Reading the interface of a minibinder, swap by swap

The starting design is a helical minibinder of 93 residues. It lays its second and third helices across strands and loops of its target, a molybdopterin dinucleotide-binding domain-containing protein from Gemmatimonadaceae. All structures and outcomes here are computed predictions, untested by experiment.

Target: MSPLYKRPQSARPMRVAHFQATRLSDPERGPQVRINADEAKQRMLEDGELVIVEGPRRQQLATLLIDDTLKRGDVAVRDVAGVAPSEIVYILKPDLDAPPEVGRFV

Starting binder: HSLRERRRRRIIRRWRREFENLVEEKYPGFRFGKNIARFIFTNLERRYTRGKARRILHDLQFQIRNSEDPEEKELLREFYRRFREMIRELERL

The two are predicted to dock like this:
């Protein structure tokens, strides 16, 4: 309900263009988002970094991977609950050093 | 600087190894588990505060609740339990 991490006013929205859920038999599993290199650079995010996916109702942690097959503005999500294709999300950098008022009243 | 600070950092580094070993031994190739551990301990090794610790516990609980993957839930519950043990050890300094 309340965000765990504050979204910057400069945050740019992204559209969920692809959605995947892994199976127990898959060799690589877990919450993941993919965006192209330009989108990652704009957000000062690096490949393999832990990021926040903020959807309409909640925030979640996920691994970021860079995938240049994706168009600008698009994000592919894997194993991220509570988001659906074509929804708008924000990909944010988590910051545990944020002001106590924001982080402590979640 | 202080002796308490040095003991605190030693405890945190020991627990970092335990979390990393857990992922490697029981959840090999689970990149998300490694990324969570790295995020937690990089932040705590830089500077430990009770506020950060509480926030990390809340983040773990929230991620557990939201996950639909039994393996993710199992890993995060292990992280949560061990993180609480570490906090108790640190609070005794």
């Amino acid at each position: 309900m309340s965000p765990l991490y504050k979204r910057p006013q400069s945050a740019r929205p992204m559209r969920v263009a692809h959605f995947q859920a892994t199976r127990l038999s898959d060799p690589e599993r877990g919450p993941q988002v993919r965006i192209n290199a330009d989108e990652a650079k704009q957000r000062m995010l690096e490949d393999g970094e832990l990021v926040i996916v903020e959807g309409p109702r909640r925030q979640q942690l996920a691994t970021l991977l860079i995938d240049d097959t994706l168009k600008r503005g698009d994000v592919a999500v894997r194993d991220v609950a509570g988001v659906a294709p074509s929804e708008i999300v924000y990909i944010l950098k988590p910051d545990l050093d944020a002001p106590p008022e924001v982080g402590r009243f979640v | 600087h202080s002796l308490r600070e040095r003991r605190r950092r030693r405890i945190i580094r020991r627990w970092r190894r335990e979390f990393e070993n857990l992922v490697e031994e029981k959840y090999p190739g689970f990149r998300f588990g490694k990324n969570i551990a790295r995020f937690i301990f990089t932040n705590l090794e830089r500077r430990y505060t009770r506020g950060k610790a509480r926030r990390i516990l809340h983040d773990l609980q929230f991620q557990i609740r939201n996950s639909e993957d039994p393996e993710e839930k199992e890993l995060l519950r292990e992280f949560y339990r061990r993180f609480r043990e570490m906090i108790r050890e640190l609070e005794r300094l």

On the second helix, binder F32 nestles among target P31, L50, L61 and A62, while binder I36 and F39 also cover target L50. On the third, binder R55 and D59 hold target L4 and Y5. Further along, binder D69 and E71 form salt bridges with target R29. Each step makes one or more swaps in the running best, which at first is this design.

Does R to W at position 55 hurt binding? Yes, predicted binding falls sharply. The arginine hydrogen-bonds to the backbone of target L4 and lies against target Y5 and L96. Tryptophan gives up that bond, reaches target I52, P94 and P100, and bonds to the backbone of target D95, but in a different pose. The bulky ring may not fit the original arrangement.

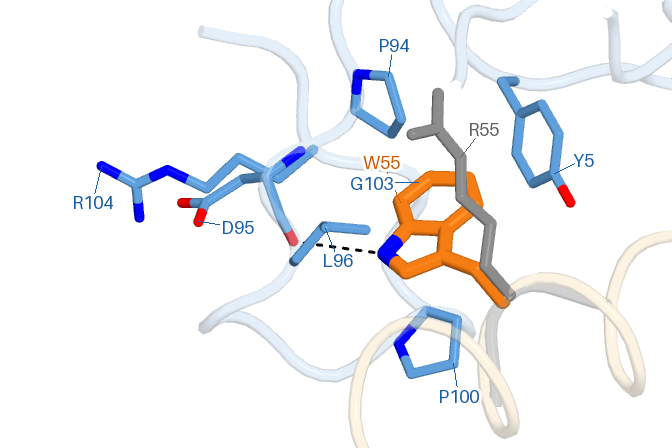
R to W at position 55 near target Y5, P94 and L96, with the old binder laid onto the new pose, the old side chain gray, the new one orange and target residues blue. These views use one predicted model apiece and draw its polar contacts as dashes; the text counts only contacts that most of the models share.

Would N to D at position 35, I to N at 36 and D to N at 59 compromise the binder's hold? Very likely: the modelled hold is far weaker. The original residues hydrogen-bond to target G48, T63 and Y5 and cover target L50. The variant has no reliable placement, so blame is hard to assign, though polar asparagine is plausibly a poor partner for leucine.

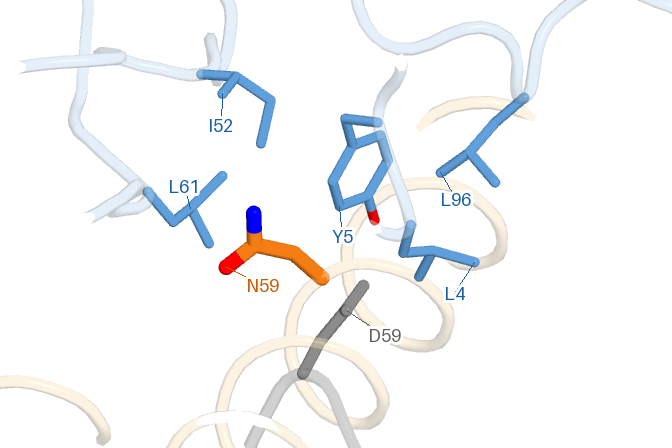
D to N at position 59, with target L4, Y5 and L61.

K to L at position 52, R to K at 55 and E to K at 68: good idea or bad idea for binding? Bad idea; predicted binding drops steeply. Beforehand, binder K52 pairs with target D97 and binder E68 touches target A81. Afterwards, no dependable pose emerges. Lysine keeps the charge at 55 but lacks arginine's flat, hydrogen-bonding head, which is one possible cause.

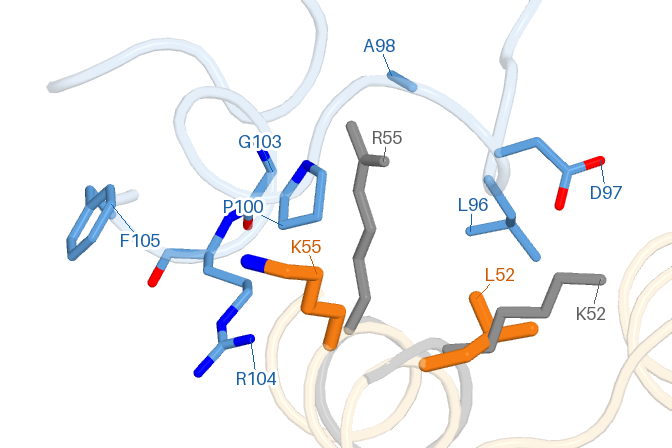
R to K at position 55 and K to L at 52, laid onto the earlier pose near target L96 and D97.

Does E to M at position 71 hurt binding? No, predicted binding is essentially unchanged. The salt bridge to target R29 becomes a simple packing contact, suggesting that this charge pair is dispensable. With nothing gained, the starting design remains the running best.

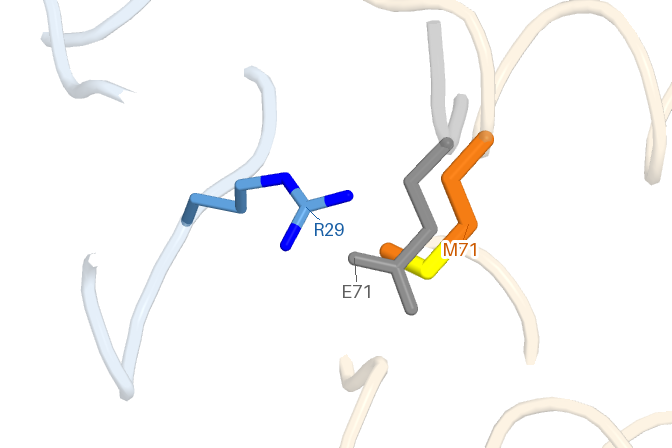
E to M at position 71, beside target R29.

Would F to M at position 30, F to L at 32 and I to L at 56 loosen the hold? Yes, it is expected to weaken. Methionine lets go of target R29 and G30, and binder L32 keeps target P31 and A62 but loses L50 and L61. Binder L56 still meets target L96. Thinner packing may explain the loss, but no swap is isolated.

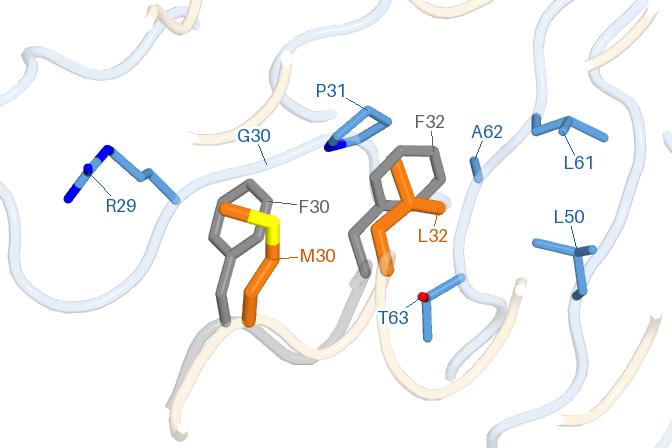
F to L at position 32 and F to M at 30, with target R29, P31 and A62.

F to L at position 32, N to M at 43 and I to T at 56: good idea or bad? Bad; computed binding is much poorer. Binder N43 and I56 both rest on target L96 in the running best, while the variant's placement is uncertain. Threonine, smaller and more polar than isoleucine, may cover that leucine poorly.

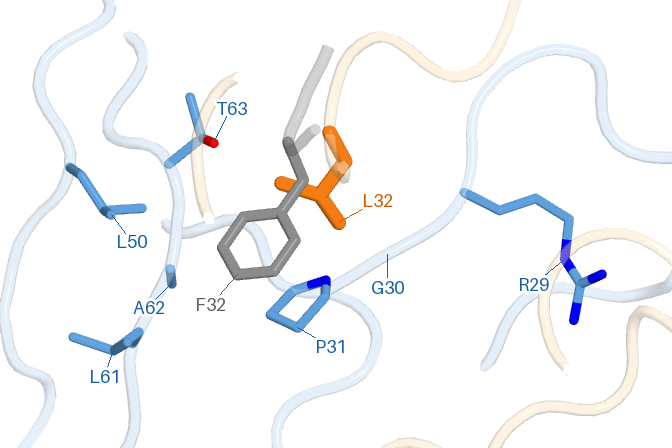
F to L at position 32, among target P31, L50, L61 and A62.

Do N to Q at position 35, I to V at 36 and N to H at 43 hurt binding? Yes, by a wide margin in the prediction. Glutamine preserves the hydrogen bonds to target G48 and T63, and histidine still meets target L96. Valine only grazes target L50, however, and binder F32 loses target A62. These modest changes do not fully explain so large a drop.

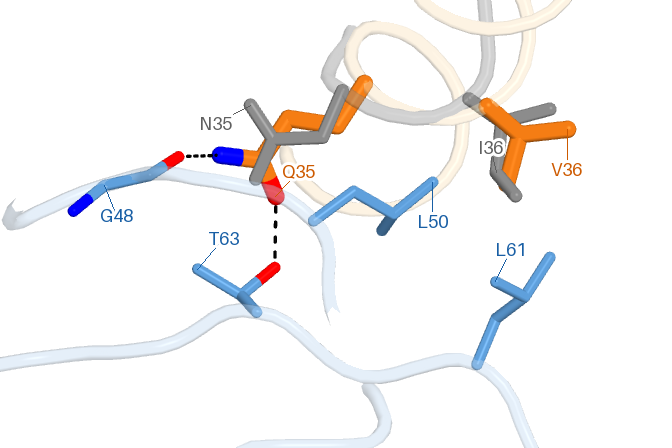
N to Q at position 35 and I to V at 36, with target G48, L50 and T63.

Would K to N at position 52, R to V at 55 and E to D at 71 compromise the hold? Yes, the predicted damage is severe, and no trustworthy pose remains. Asparagine cannot form a salt bridge with target D97, and valine's side chain cannot hydrogen-bond to target L4. Either loss could matter, as could the shorter reach toward target R29.

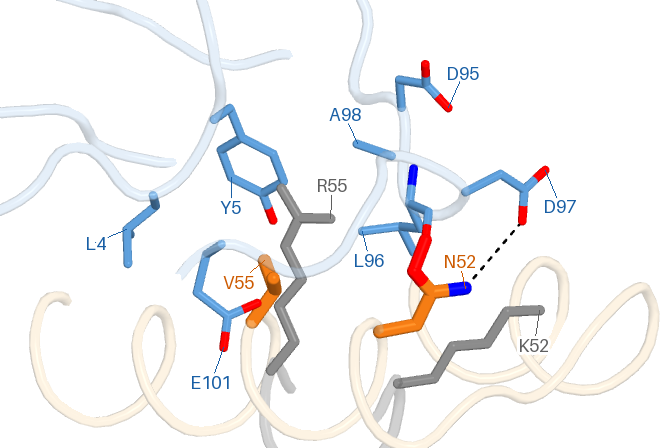
R to V at position 55 and K to N at 52, with target L4, Y5, L96 and D97.

F to H at position 62: good idea or bad? Good idea; predicted affinity rises. Histidine packs against target L4 and Q59 as phenylalanine does. Elsewhere, binder Q63 picks up target Q60, and the salt bridge from binder K52 lapses. A smaller, more polar ring may better suit this partly polar spot. This variant becomes the running best.

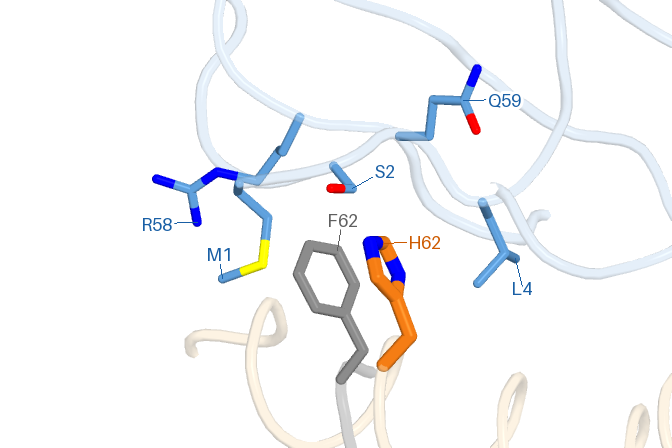
F to H at position 62, with target L4 and Q59.

Do G to Q at position 29, F to L at 32 and N to T at 35 hurt binding? No, they are predicted to help. Binder Q29 retains the backbone hydrogen bond with target R29. Leucine keeps target P31, L61 and A62 but leaves L50, which threonine now touches while still bonding to target T63. Threonine's methyl group may make up for the lost ring, although the credit belongs to the set. All three swaps are carried forward.

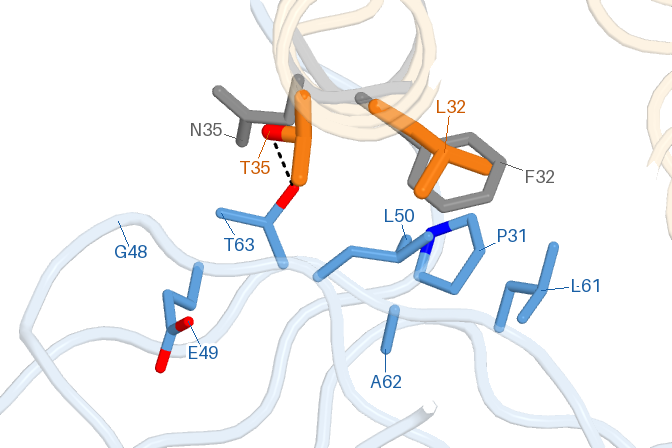
F to L at position 32 and N to T at 35, with target P31, L50 and T63.

Would Q to R at position 29, R to Q at 65 and E to D at 68 weaken the hold? Yes, the modelled hold is far poorer. The new arginine bonds to the backbones of target L24 and D26 but brings its positive charge close to target R29. The pose shifts, binder T35 loses its bond to target T63, and the shortened acid leaves target A81. Repulsion is a plausible contributor; binder position 65 has no lasting contact either way.

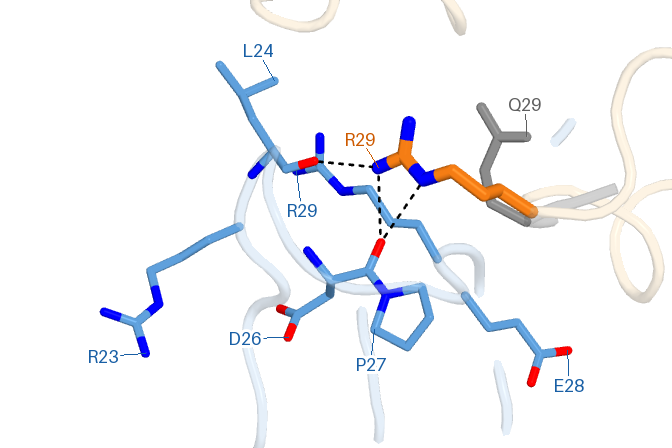
Q to R at position 29, with target L24, D26 and R29.

F to G at position 30: good idea or bad? Bad; predicted binding plunges. Phenylalanine leans on target R29, which glycine scarcely reaches. Removing the side chain altogether probably costs packing and also makes this binder loop floppier.

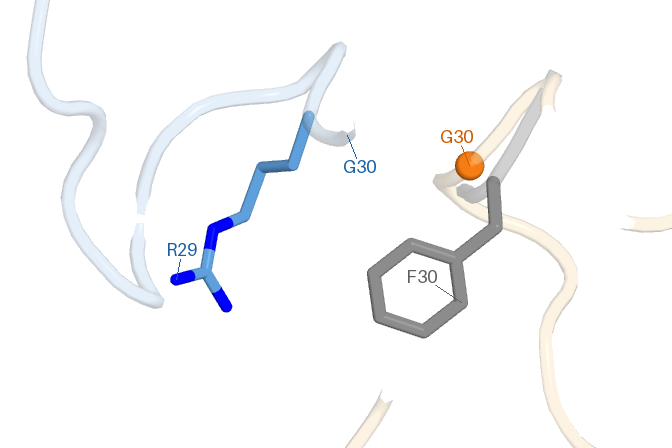
F to G at position 30, beside target R29 and G30.

Do Q to N at position 29, H to Y at 62 and D to S at 69 hurt binding? No, computed binding stays about level. Asparagine keeps the backbone bond and adds contact with target P27. Tyrosine trades the hydrogen bond that histidine now makes to the backbone of target Q59 for packing against target M1, and serine drops a salt bridge with target R29. Gains and losses may cancel, and the running best stands.

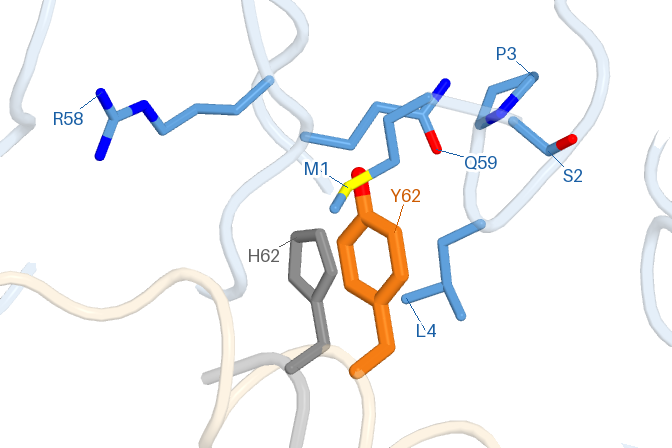
H to Y at position 62, with target M1, L4 and Q59.

Would E to K at position 72 compromise the hold? Yes, a large loss is predicted. Glutamate sits against target P31, whereas the lysine variant finds no convincing pose. That contact alone does not explain the result, but a positive charge may be unwelcome in the neighborhood of target R29.

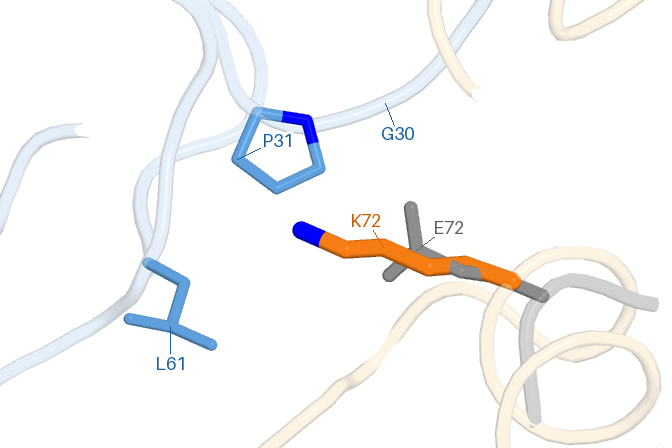
E to K at position 72, laid onto the earlier pose near target G30, P31 and L61.

F to W at position 39, K to Q at 52 and R to Q at 65: good idea or bad? Bad; expected binding is far weaker. In the running best, binder F39 covers target L50, P94 and L96, and binder K52 again pairs with target D97. The variant cannot be placed with confidence, so this step does not single out a cause.

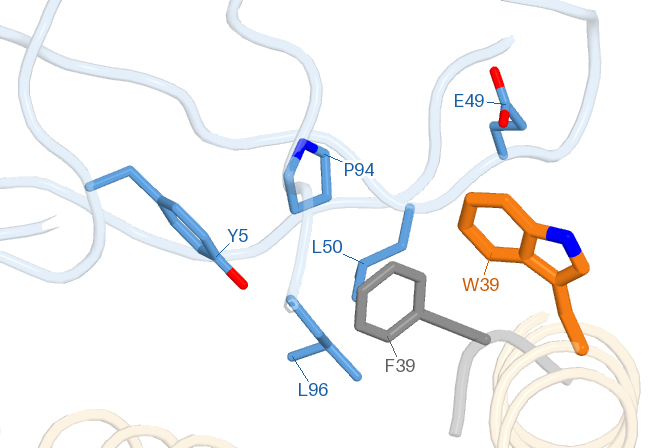
F to W at position 39, laid onto the earlier pose near target L50, P94 and L96.

Do R to Q at position 31, F to Y at 39 and E to L at 72 hurt binding? No, the prediction hardly moves. Glutamine exchanges a salt bridge with target E28 for hydrogen bonds to target Q32 and R78. Tyrosine covers the same patch as phenylalanine, and leucine still meets target P31, so binder position 72 apparently need not be acidic. None of these swaps is kept.

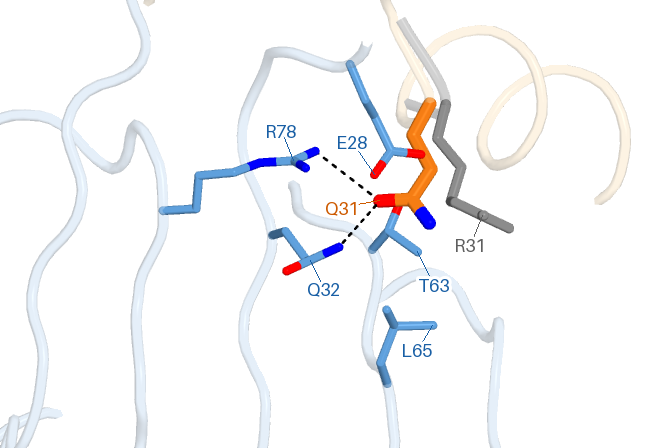
R to Q at position 31, with target E28, Q32 and R78.

Would F to Q at position 30, F to W at 39 and D to N at 69 loosen the hold? Unlikely; the modelled hold stays about the same. Glutamine only brushes target R29 and G30, asparagine loses the salt bridge to target R29, and tryptophan keeps target L50, P94 and L96. This suggests that the earlier loss with tryptophan involves its companion swaps, and that glycine's cost at 30 goes beyond the missing ring. The running best is unchanged.

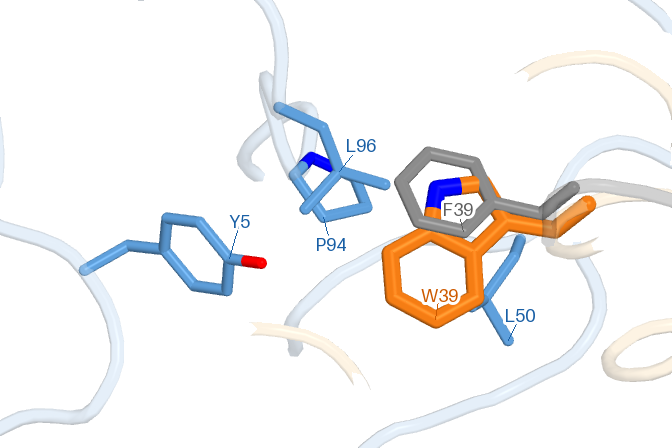
F to W at position 39, with target Y5, L50, P94 and L96.

The best design overall combines G to Q at position 29, F to L at 32, N to T at 35 and F to H at 62. It is predicted to bind far better than the start, with a confidently modelled interface.

Final binder: HSLRERRRRRIIRRWRREFENLVEEKYPQFRLGKTIARFIFTNLERRYTRGKARRILHDLQHQIRNSEDPEEKELLREFYRRFREMIRELERL

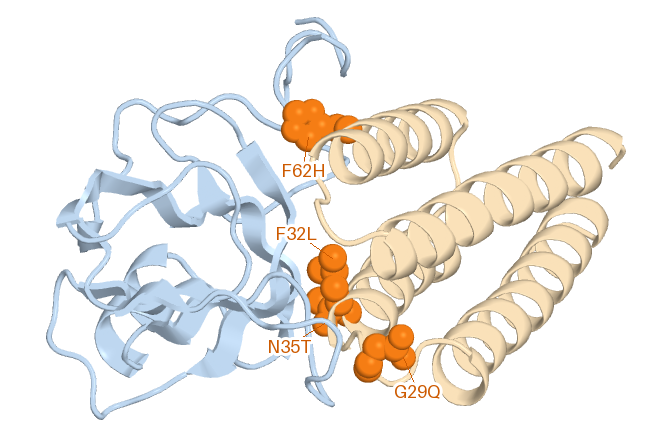
The whole final complex, with the target pale blue, the binder pale orange and side chains that differ from the start as orange spheres.

The predictions favor a binder that covers the target's nonpolar P31, L50, L61 and L96, using leucine at 32 together with threonine at 35, isoleucines at 36 and 56, and an aromatic ring at 39. Around target L4 and Y5, they favor side chains that both pack and hydrogen-bond: binder R55, D59 and H62, with the clearest evidence for R55 and H62. Binder K52 and R65 seem worth keeping, though neither is ever changed alone, while the salt bridge from either binder D69 or E71 appears expendable. The predictions argue against replacing binder R55, against smaller or more polar residues at 36 and 56, against glycine at 30, and against positive charge at binder positions 29 and 72, by the loop that carries target R29.